# Designing a minibinder against a family I36 peptidase inhibitor

A glutamate juts from a strand of the target, placing a negative charge beside a patch of valine and tyrosine. The target is a peptidase inhibitor family I36 protein from Pseudonocardiaceae, or possibly one domain of it. An 82-residue minibinder meets it with helix 1, helix 3 and an N-terminal loop. All structures here are computed, so every effect on binding is a prediction rather than a measurement.

Target: MAAVLTAVVPLVSSPAAAAQPDCGERDFCLFAGPRQTGPILFQQTVTVHEDYVELVNVEDVQPPIDPRSARLPGLPEGLACVAVLYTEPHYGGDTQEIPYGYPLDVEALSELTGEQVGTIDADCG

Starting binder: GIPLTPPKPGGENTEEGRAFYRALVENISAKIEKALEETDSREDHEDAAELARYVEESGLSPADKYRELHRFLKQLEARLAQ

Predicted complex (target, then binder):
């Protein structure tokens, strides 16, 4: 009797670990799942410069994505903005507005309508 | 001055959220006026005036006003691009 146990140790995919390290403190992230779960479908660092902030503006999200939640980083004092998510590229279709965090160290977490996103823009108050 | 803070999700109708969206309404109204300078279409100008009256006389929240004006602006810009 040969008890050859083929111990195939599968590479354990750790979706929770991968999802957490991927969205950094200064990143604008759109997630496939609700409550900031699942793969990141869009990610861009929001860079704070001395005299302006580089907000996310993508006129044509290719391929189009269907995110269910978002995490937006905080913005510095005096800059209070929303992201405007368009369902089509080139500022087309319907919109939904989600807040950036404010102030700098306070993120904003949003649940999304589940509609497609083709354009990302920003408006400030 | 006191900075206008974007509302937390679901807070668009708090005092803070209303103030923020009123500022957005003011800004987008200016964008609509600029876009109208690029057309002589009587229909576009009449539609904009009608929307302005509706939005000003309605009981809509500032956030809902913003959404109505934003939809109009994007529709207008699409027509101008043709």
């Amino acid at each position: 009797m040969a008890a050859v146990l083929t111990a195939v140790v599968p590479l354990v995919s750790s979706p929770a670990a991968a999802a957490q390290p991927d969205c950094g403190e200064r990143d604008f992230c759109l997630f496939a799942g609700p409550r900031q779960t699942g793969p990141i479908l869009f990610q861009q660092t929001v860079t704070v410069h001395e005299d302006y902030v580089e907000l996310v503006n993508v006129e044509d999200v290719q391929p189009p994505i269907d995110p269910r939640s978002a995490r937006l980083p905080g913005l510095p004092e005096g800059l209070a903005c929303v992201a405007v998510l368009y369902t089509e590229p080139h500022y087309g279709g319907d919109t939904q507005e989600i807040p950036y965090g404010y102030p700098l160290d306070v993120e904003a977490l949003s649940e999304l309508t589940g509609e497609q996103v083709g354009t990302i823009d920003a408006d400030c108050g | 001055g006191i900075p206008l803070t974007p509302p937390k999700p679901g807070g668009e109708n708090t005092e803070e959220g209303r103030a923020f969206y009123r500022a957005l309404v003011e800004n987008i109204s200016a964008k609509i006026e600029k876009a109208l300078e690029e057309t002589d279409s009587r229909e576009d100008h009449e539609d904009a005036a009608e929307l302005a009256r509706y939005v000003e006389e309605s009981g809509l929240s500032p956030a809902d006003k913003y959404r109505e004006l934003h939809r109009f602006l994007k529709q207008l810009e699409a027509r101008l691009a043709q």

Each mutant carries swaps in the binder and is compared with its parent, the best design so far, called the reference.

## 1. R67I

Binder R67, on helix 3, rests against target E97 and forms a salt bridge with it. In which direction, if any, does R67I move binding?

Predicted binding deteriorates sharply, and the mutant has no reliable docked position. Isoleucine cannot pair with a carboxylate, so the lost charge is a likely cause.

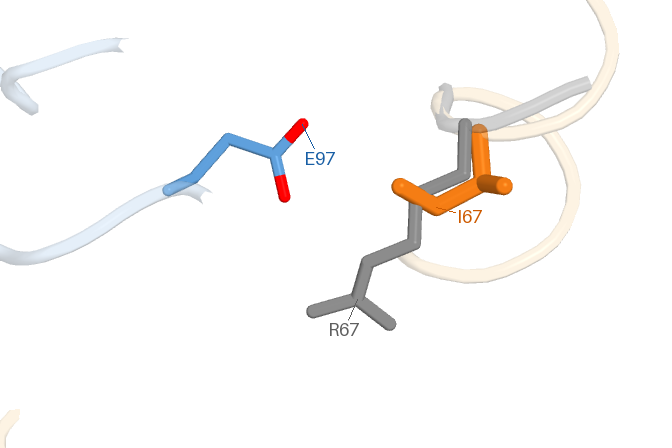
R67I overlaid on the reference pose near target E97, with the old side chain gray, the new one orange and target residues blue. Each close-up shows one of several predicted models, with close polar atoms joined by dashes; some don't hold up in repeat predictions, and the text doesn't count them.

## 2. A63R

Binder A63, on helix 3, makes no lasting target contact. Is it true or false that A63R would cost some binding?

False: the predicted gain is large. R63 forms salt bridges with target E97 and E111, apparently exploiting acidic groups beyond alanine's reach. This mutant becomes the reference.

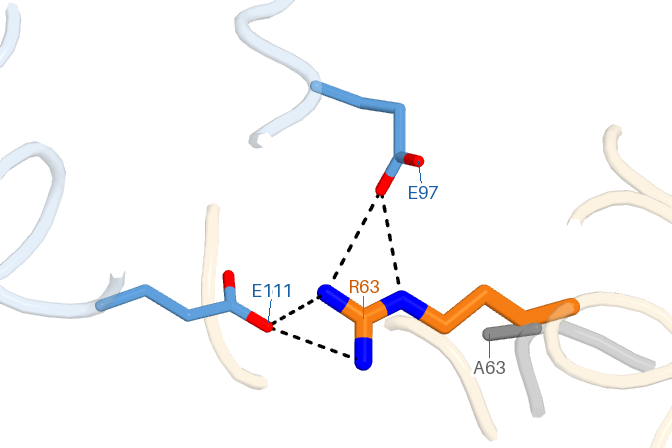
A63R with target E97 and E111.

## 3. P6D

Binder P6, in the loop, only grazes target P99, Y100 and Y102. Does P6D compromise binding?

Yes, severely in the prediction, and no trustworthy complex emerges. Such light contacts do not explain the loss. Proline may hold the loop in shape, and aspartate may also suit this acidic target poorly.

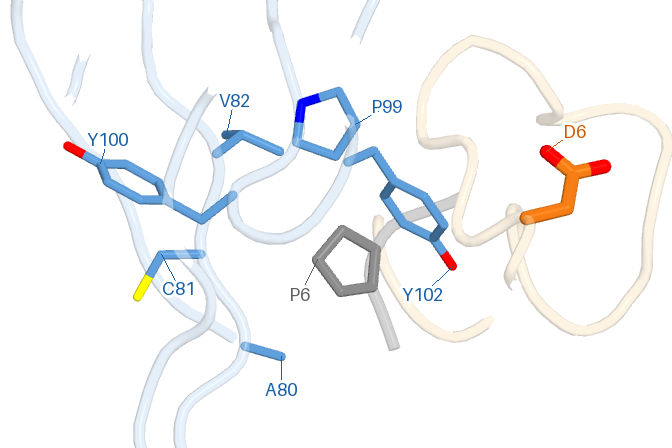
P6D overlaid on the reference pose near target P99, Y100 and Y102.

## 4. H70F

Binder H70, on helix 3, lies against target V84 and Y86 and hydrogen-bonds to Y86. Would H70F be expected to raise or lower binding?

Neither: predicted binding is about the same, and the swap is not kept. F70 preserves the packing without the hydrogen bond. Binder P3 and P9 gain contact with target E77 and Y102, respectively, and binder Y21 hydrogen-bonds to target E97, while binder K74 leaves target Y91. These changes may offset each other.

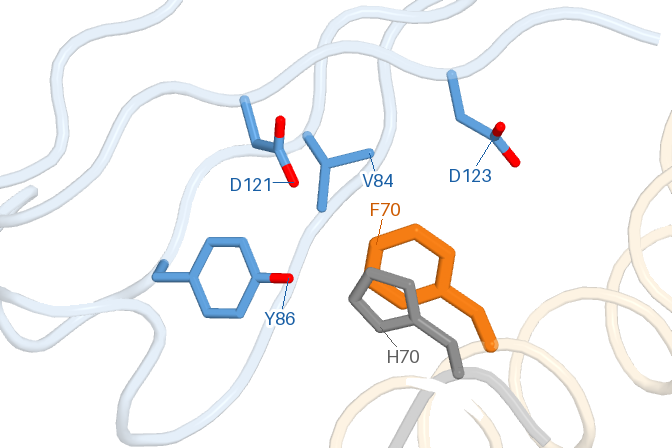
H70F with target V84, Y86, D121 and D123.

## 5. R67M

In the reference, binder R67 touches target E97 and forms salt bridges with E97 and E111. How does binding shift, if at all, with R67M?

Computed binding shifts far downward. M67 still touches E97, and binder H70 gains contact with target D123, but the salt bridges are gone. A long, flexible side chain seems insufficient without the charge.

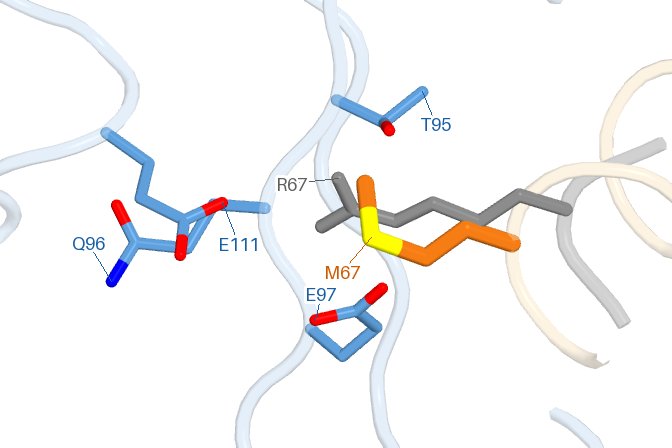
R67M with target T95, Q96, E97 and E111.

## 6. Y21W+K31G

On helix 1, binder Y21 brushes target E97, and binder K31 forms a salt bridge with target D123. After Y21W+K31G, does binding go down?

Yes, it is predicted to fall steeply, leaving the binder's placement uncertain. Glycine removes a charge and may loosen the helix, while tryptophan may crowd the interface. Their effects cannot be separated here.

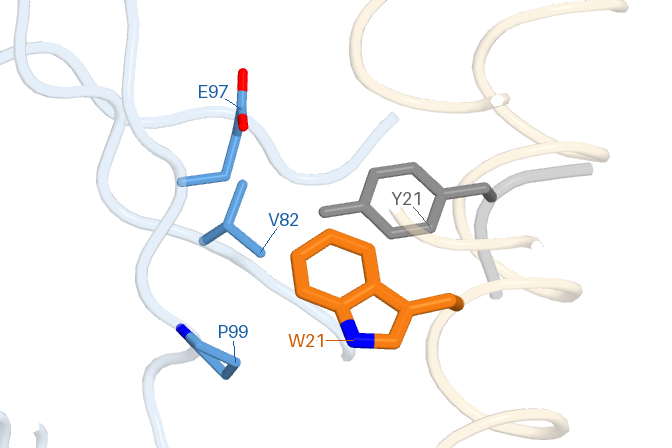
Y21W with target V82, E97 and P99.

## 7. P6L+Y21F

Binder P6 lightly touches target P99, Y100 and Y102, as binder Y21 does target E97. Which way, if either, does P6L+Y21F move binding?

Modelled binding deteriorates greatly, with no dependable arrangement of the two proteins. A less rigid loop would fit the P6D result, but losing the tyrosine hydroxyl could also matter.

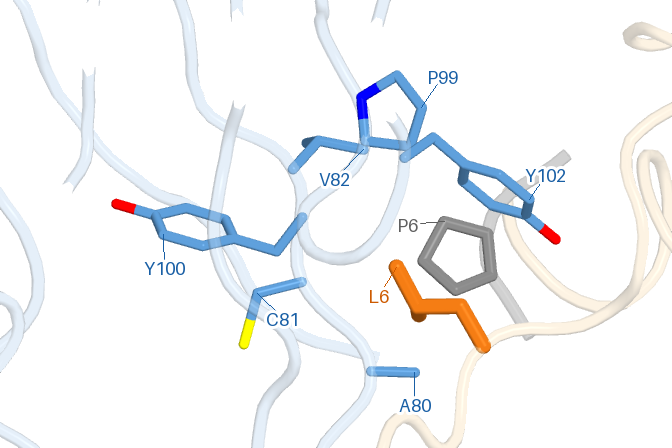
P6L overlaid on the reference pose near target P99, Y100 and Y102.

## 8. N27F

Binder N27, on helix 1, hydrogen-bonds to the backbone of target C124 and sits against G125. Is it true or false that N27F would sacrifice binding?

True: a large loss is predicted, and the mutant does not dock convincingly. A bulky nonpolar ring probably fits poorly against the polar backbone at the end of the target chain.

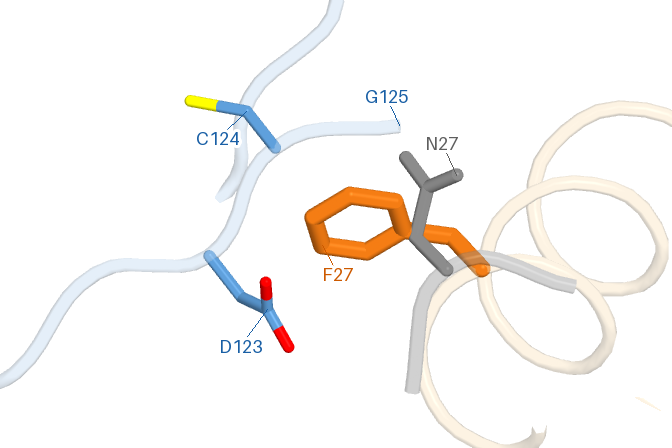
N27F with target D123, C124 and G125.

## 9. R67W

Binder R67 pairs its charge with target E97 and E111. Does R67W compromise binding?

Yes, predicted binding suffers badly. W67 lies across target V84, T95 and E97 and hydrogen-bonds to E97, while binder Y66 loses its contact with that glutamate. Broader packing apparently cannot replace the salt bridges.

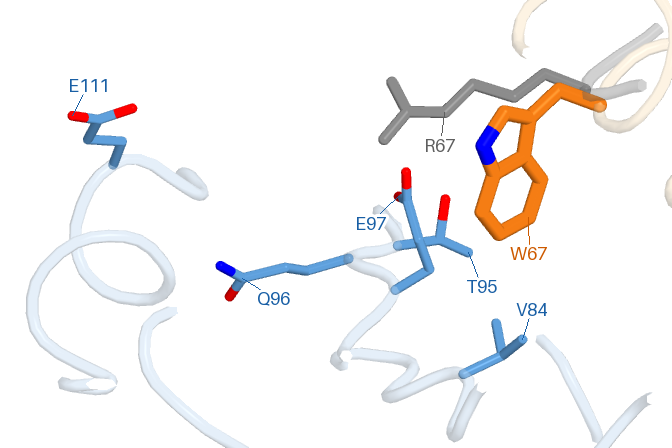
R67W with target V84, T95, E97 and E111.

## 10. R67H+H70F

Binder R67 bridges to target E97 and E111, while binder H70 meets target V84 and Y86. Would R67H+H70F be expected to raise or lower binding?

Lower it, most likely by a lot, and no clear binding geometry is found. H70F alone is roughly neutral, so suspicion falls on R67H, which brings a shorter, mostly uncharged side chain.

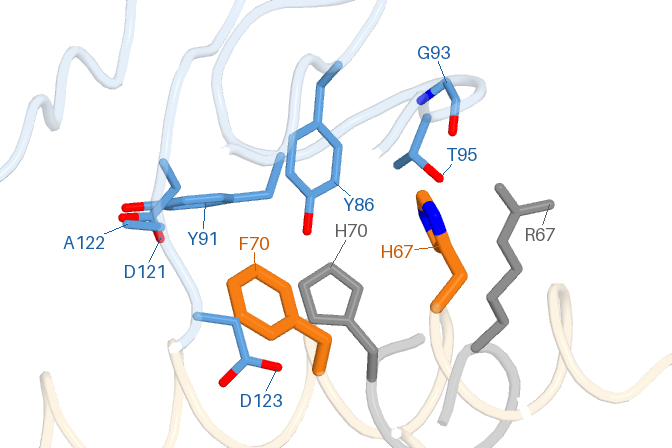
R67H+H70F with target Y86, Y91, T95, D121 and D123.

## 11. P6F+L24F

Binder P6 skims target P99, Y100 and Y102. Binder L24, on helix 1, nestles against target V82, D123, C124 and G125. How does binding shift, if at all, with P6F+L24F?

Predicted binding shifts steeply downward, and the new contacts cannot be read reliably. The loop may need its proline, position 24 may lack room for phenylalanine, or both.

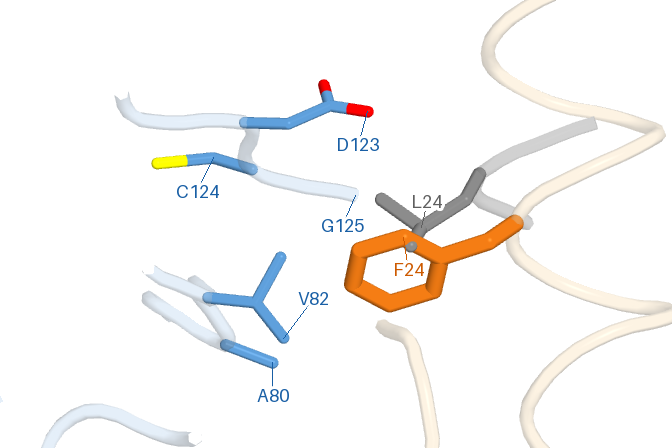
L24F with target A80, V82, D123, C124 and G125.

## 12. F20I+L24F

Binder F20, on helix 1, covers target A80, C81 and V82, while binder L24 meets V82 and the end of the target chain. Does binding go down after F20I+L24F?

Yes, computed binding drops heavily, without a credible bound structure. Branched isoleucine may cover the patch poorly, and F24 may crowd its neighbors, but neither swap is tested alone.

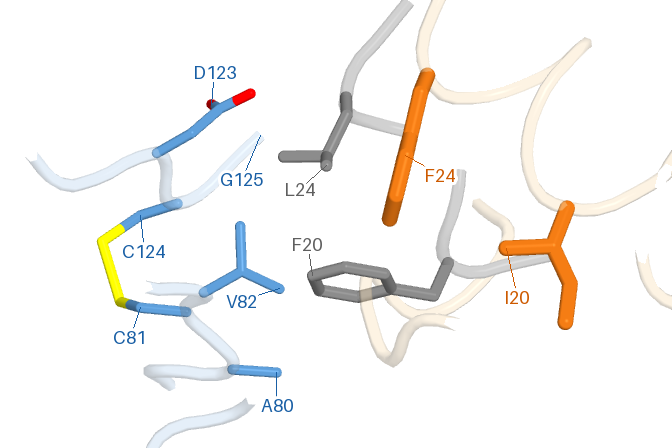
F20I+L24F with target A80, C81, V82 and C124.

## 13. F20L

The ring of binder F20 rests on target A80, C81 and V82. In which direction, if any, does F20L move binding?

Predicted binding deteriorates sharply. The binder changes position, with L20 touching target A80, P99 and Y102. Binder K31 gains packing and a backbone hydrogen bond at target G125, but binder L24 leaves G125, and binder H70 loses its packing and hydrogen bond with target Y86. The phenylalanine ring probably helps seat both helices.

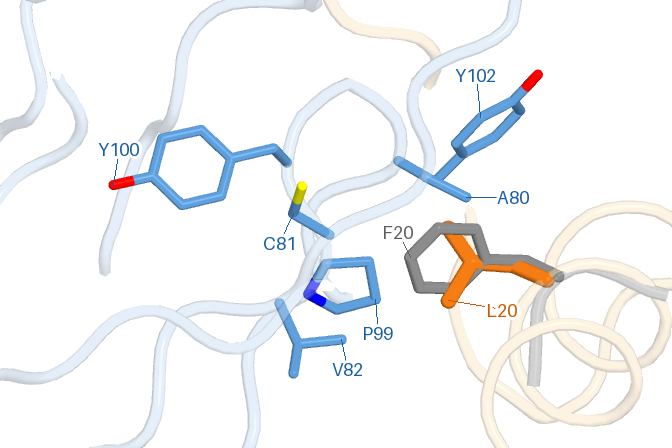
F20L near target A80, C81, V82, P99 and Y102, with the reference overlaid on the new pose.

## 14. F20N

Binder F20 presents a hydrophobic face to target A80, C81 and V82. Is it true or false that F20N would cost some binding?

True: much of the predicted binding is lost, and the docking is uncertain. Small, polar asparagine is probably a poor match for this nonpolar patch.

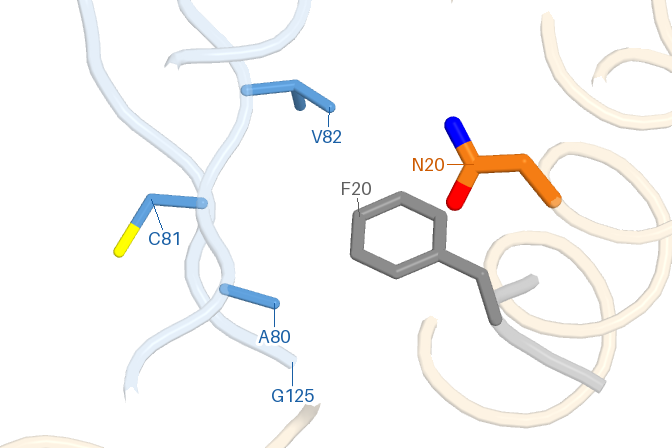
F20N with target A80, C81, V82 and G125.

## 15. L24H+R71T

Binder L24 contacts target V82, D123, C124 and G125, while binder R71, on helix 3, has no steady partner in the reference. Does L24H+R71T compromise binding?

No, it is a large predicted improvement, and both swaps enter the reference. H24 hydrogen-bonds to the backbone of target A80 and touches V82 and C124, while T71 meets target Y86.

Binder K31 gains a hydrogen bond to the backbone of target G125, as binder N27 loses its bond to target C124. Binder Y66 and H70 gain packing against target V84 and D123, respectively. Histidine's backbone bond and threonine's compact fit may each help, but the credit cannot be divided.

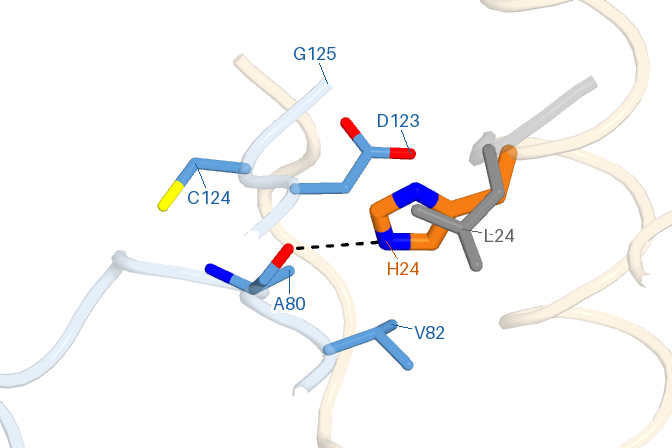
L24H with target A80, V82, D123, C124 and G125.

## 16. H70N

Binder H70 now sits among target V84, Y86, D121 and D123, hydrogen-bonding to Y86 and D121. Would H70N be expected to raise or lower binding?

It is expected to lower binding greatly, and no reliable complex forms in the model. Since phenylalanine is tolerated in an earlier reference, a ring's packing may matter more here than polarity alone.

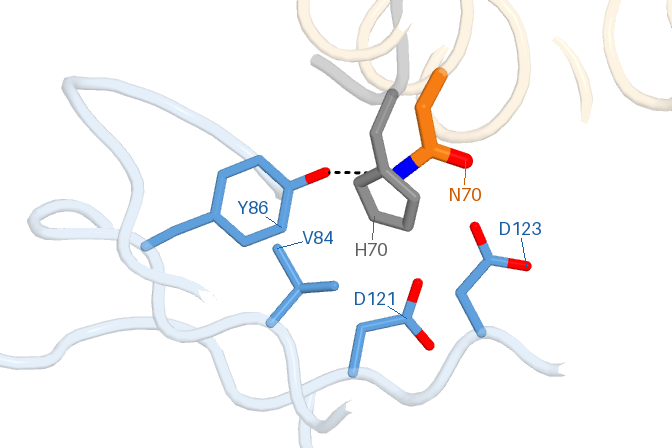
H70N with target V84, Y86, D121 and D123.

## 17. A23W

Binder A23, on helix 1, has no consistent target contact. How does binding shift, if at all, with A23W?

Predicted binding shifts upward, and the swap is kept. W23 lies against target A80, C124 and G125, and binder H24 gains contact with target D123. The broad indole probably covers surface that alanine leaves open.

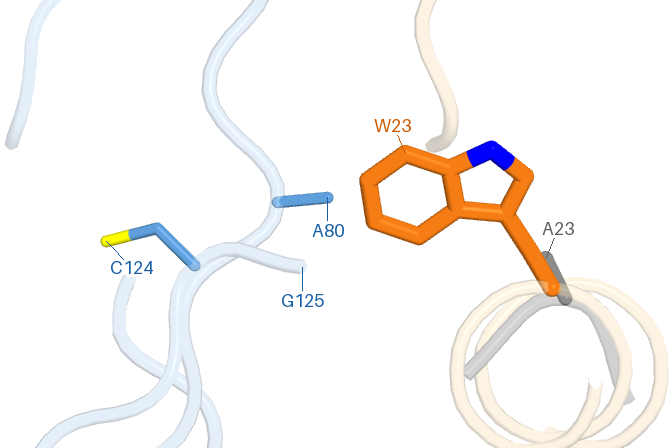
A23W with target A80, C124 and G125.

## What the target wants from a binder

The best design is A23W+L24H+A63R+R71T, which has a confidently modelled interface and is predicted to bind far better than the start.

Final binder: GIPLTPPKPGGENTEEGRAFYRWHVENISAKIEKALEETDSREDHEDAAELARYVEESGLSPRDKYRELHTFLKQLEARLAQ

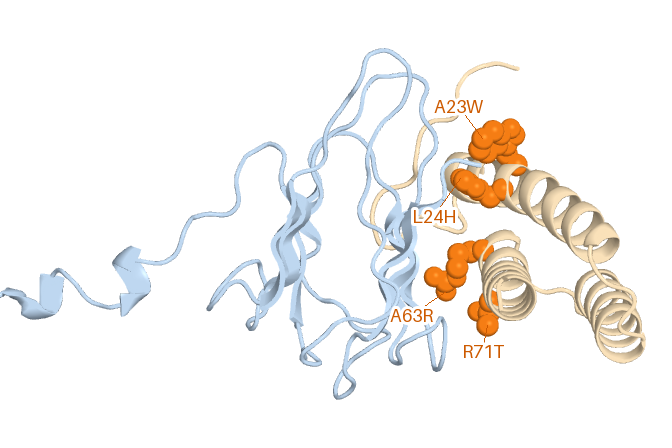
The final complex, with the target pale blue, the binder pale orange and side chains that differ from the start as orange spheres.

On binder helix 3, the predictions favor arginines at 63 and 67, facing target E97 and E111. They also favor a ring at binder position 70 against target V84 and Y86, flanked in the best design by binder Y66 and T71.

On binder helix 1, they favor phenylalanine at 20 over target A80 and V82, and tryptophan at 23 against target A80, C124 and G125. Binder H24 supplies a hydrogen bond to the target backbone, though its benefit is seen only together with T71. Binder N27 and K31 provide polar partners for the end of the target chain.

The predictions argue against removing the charge at binder position 67, giving up the rings at 20 or 70, or putting a bulky ring at 27. They also favor keeping binder P6, however light its contacts appear.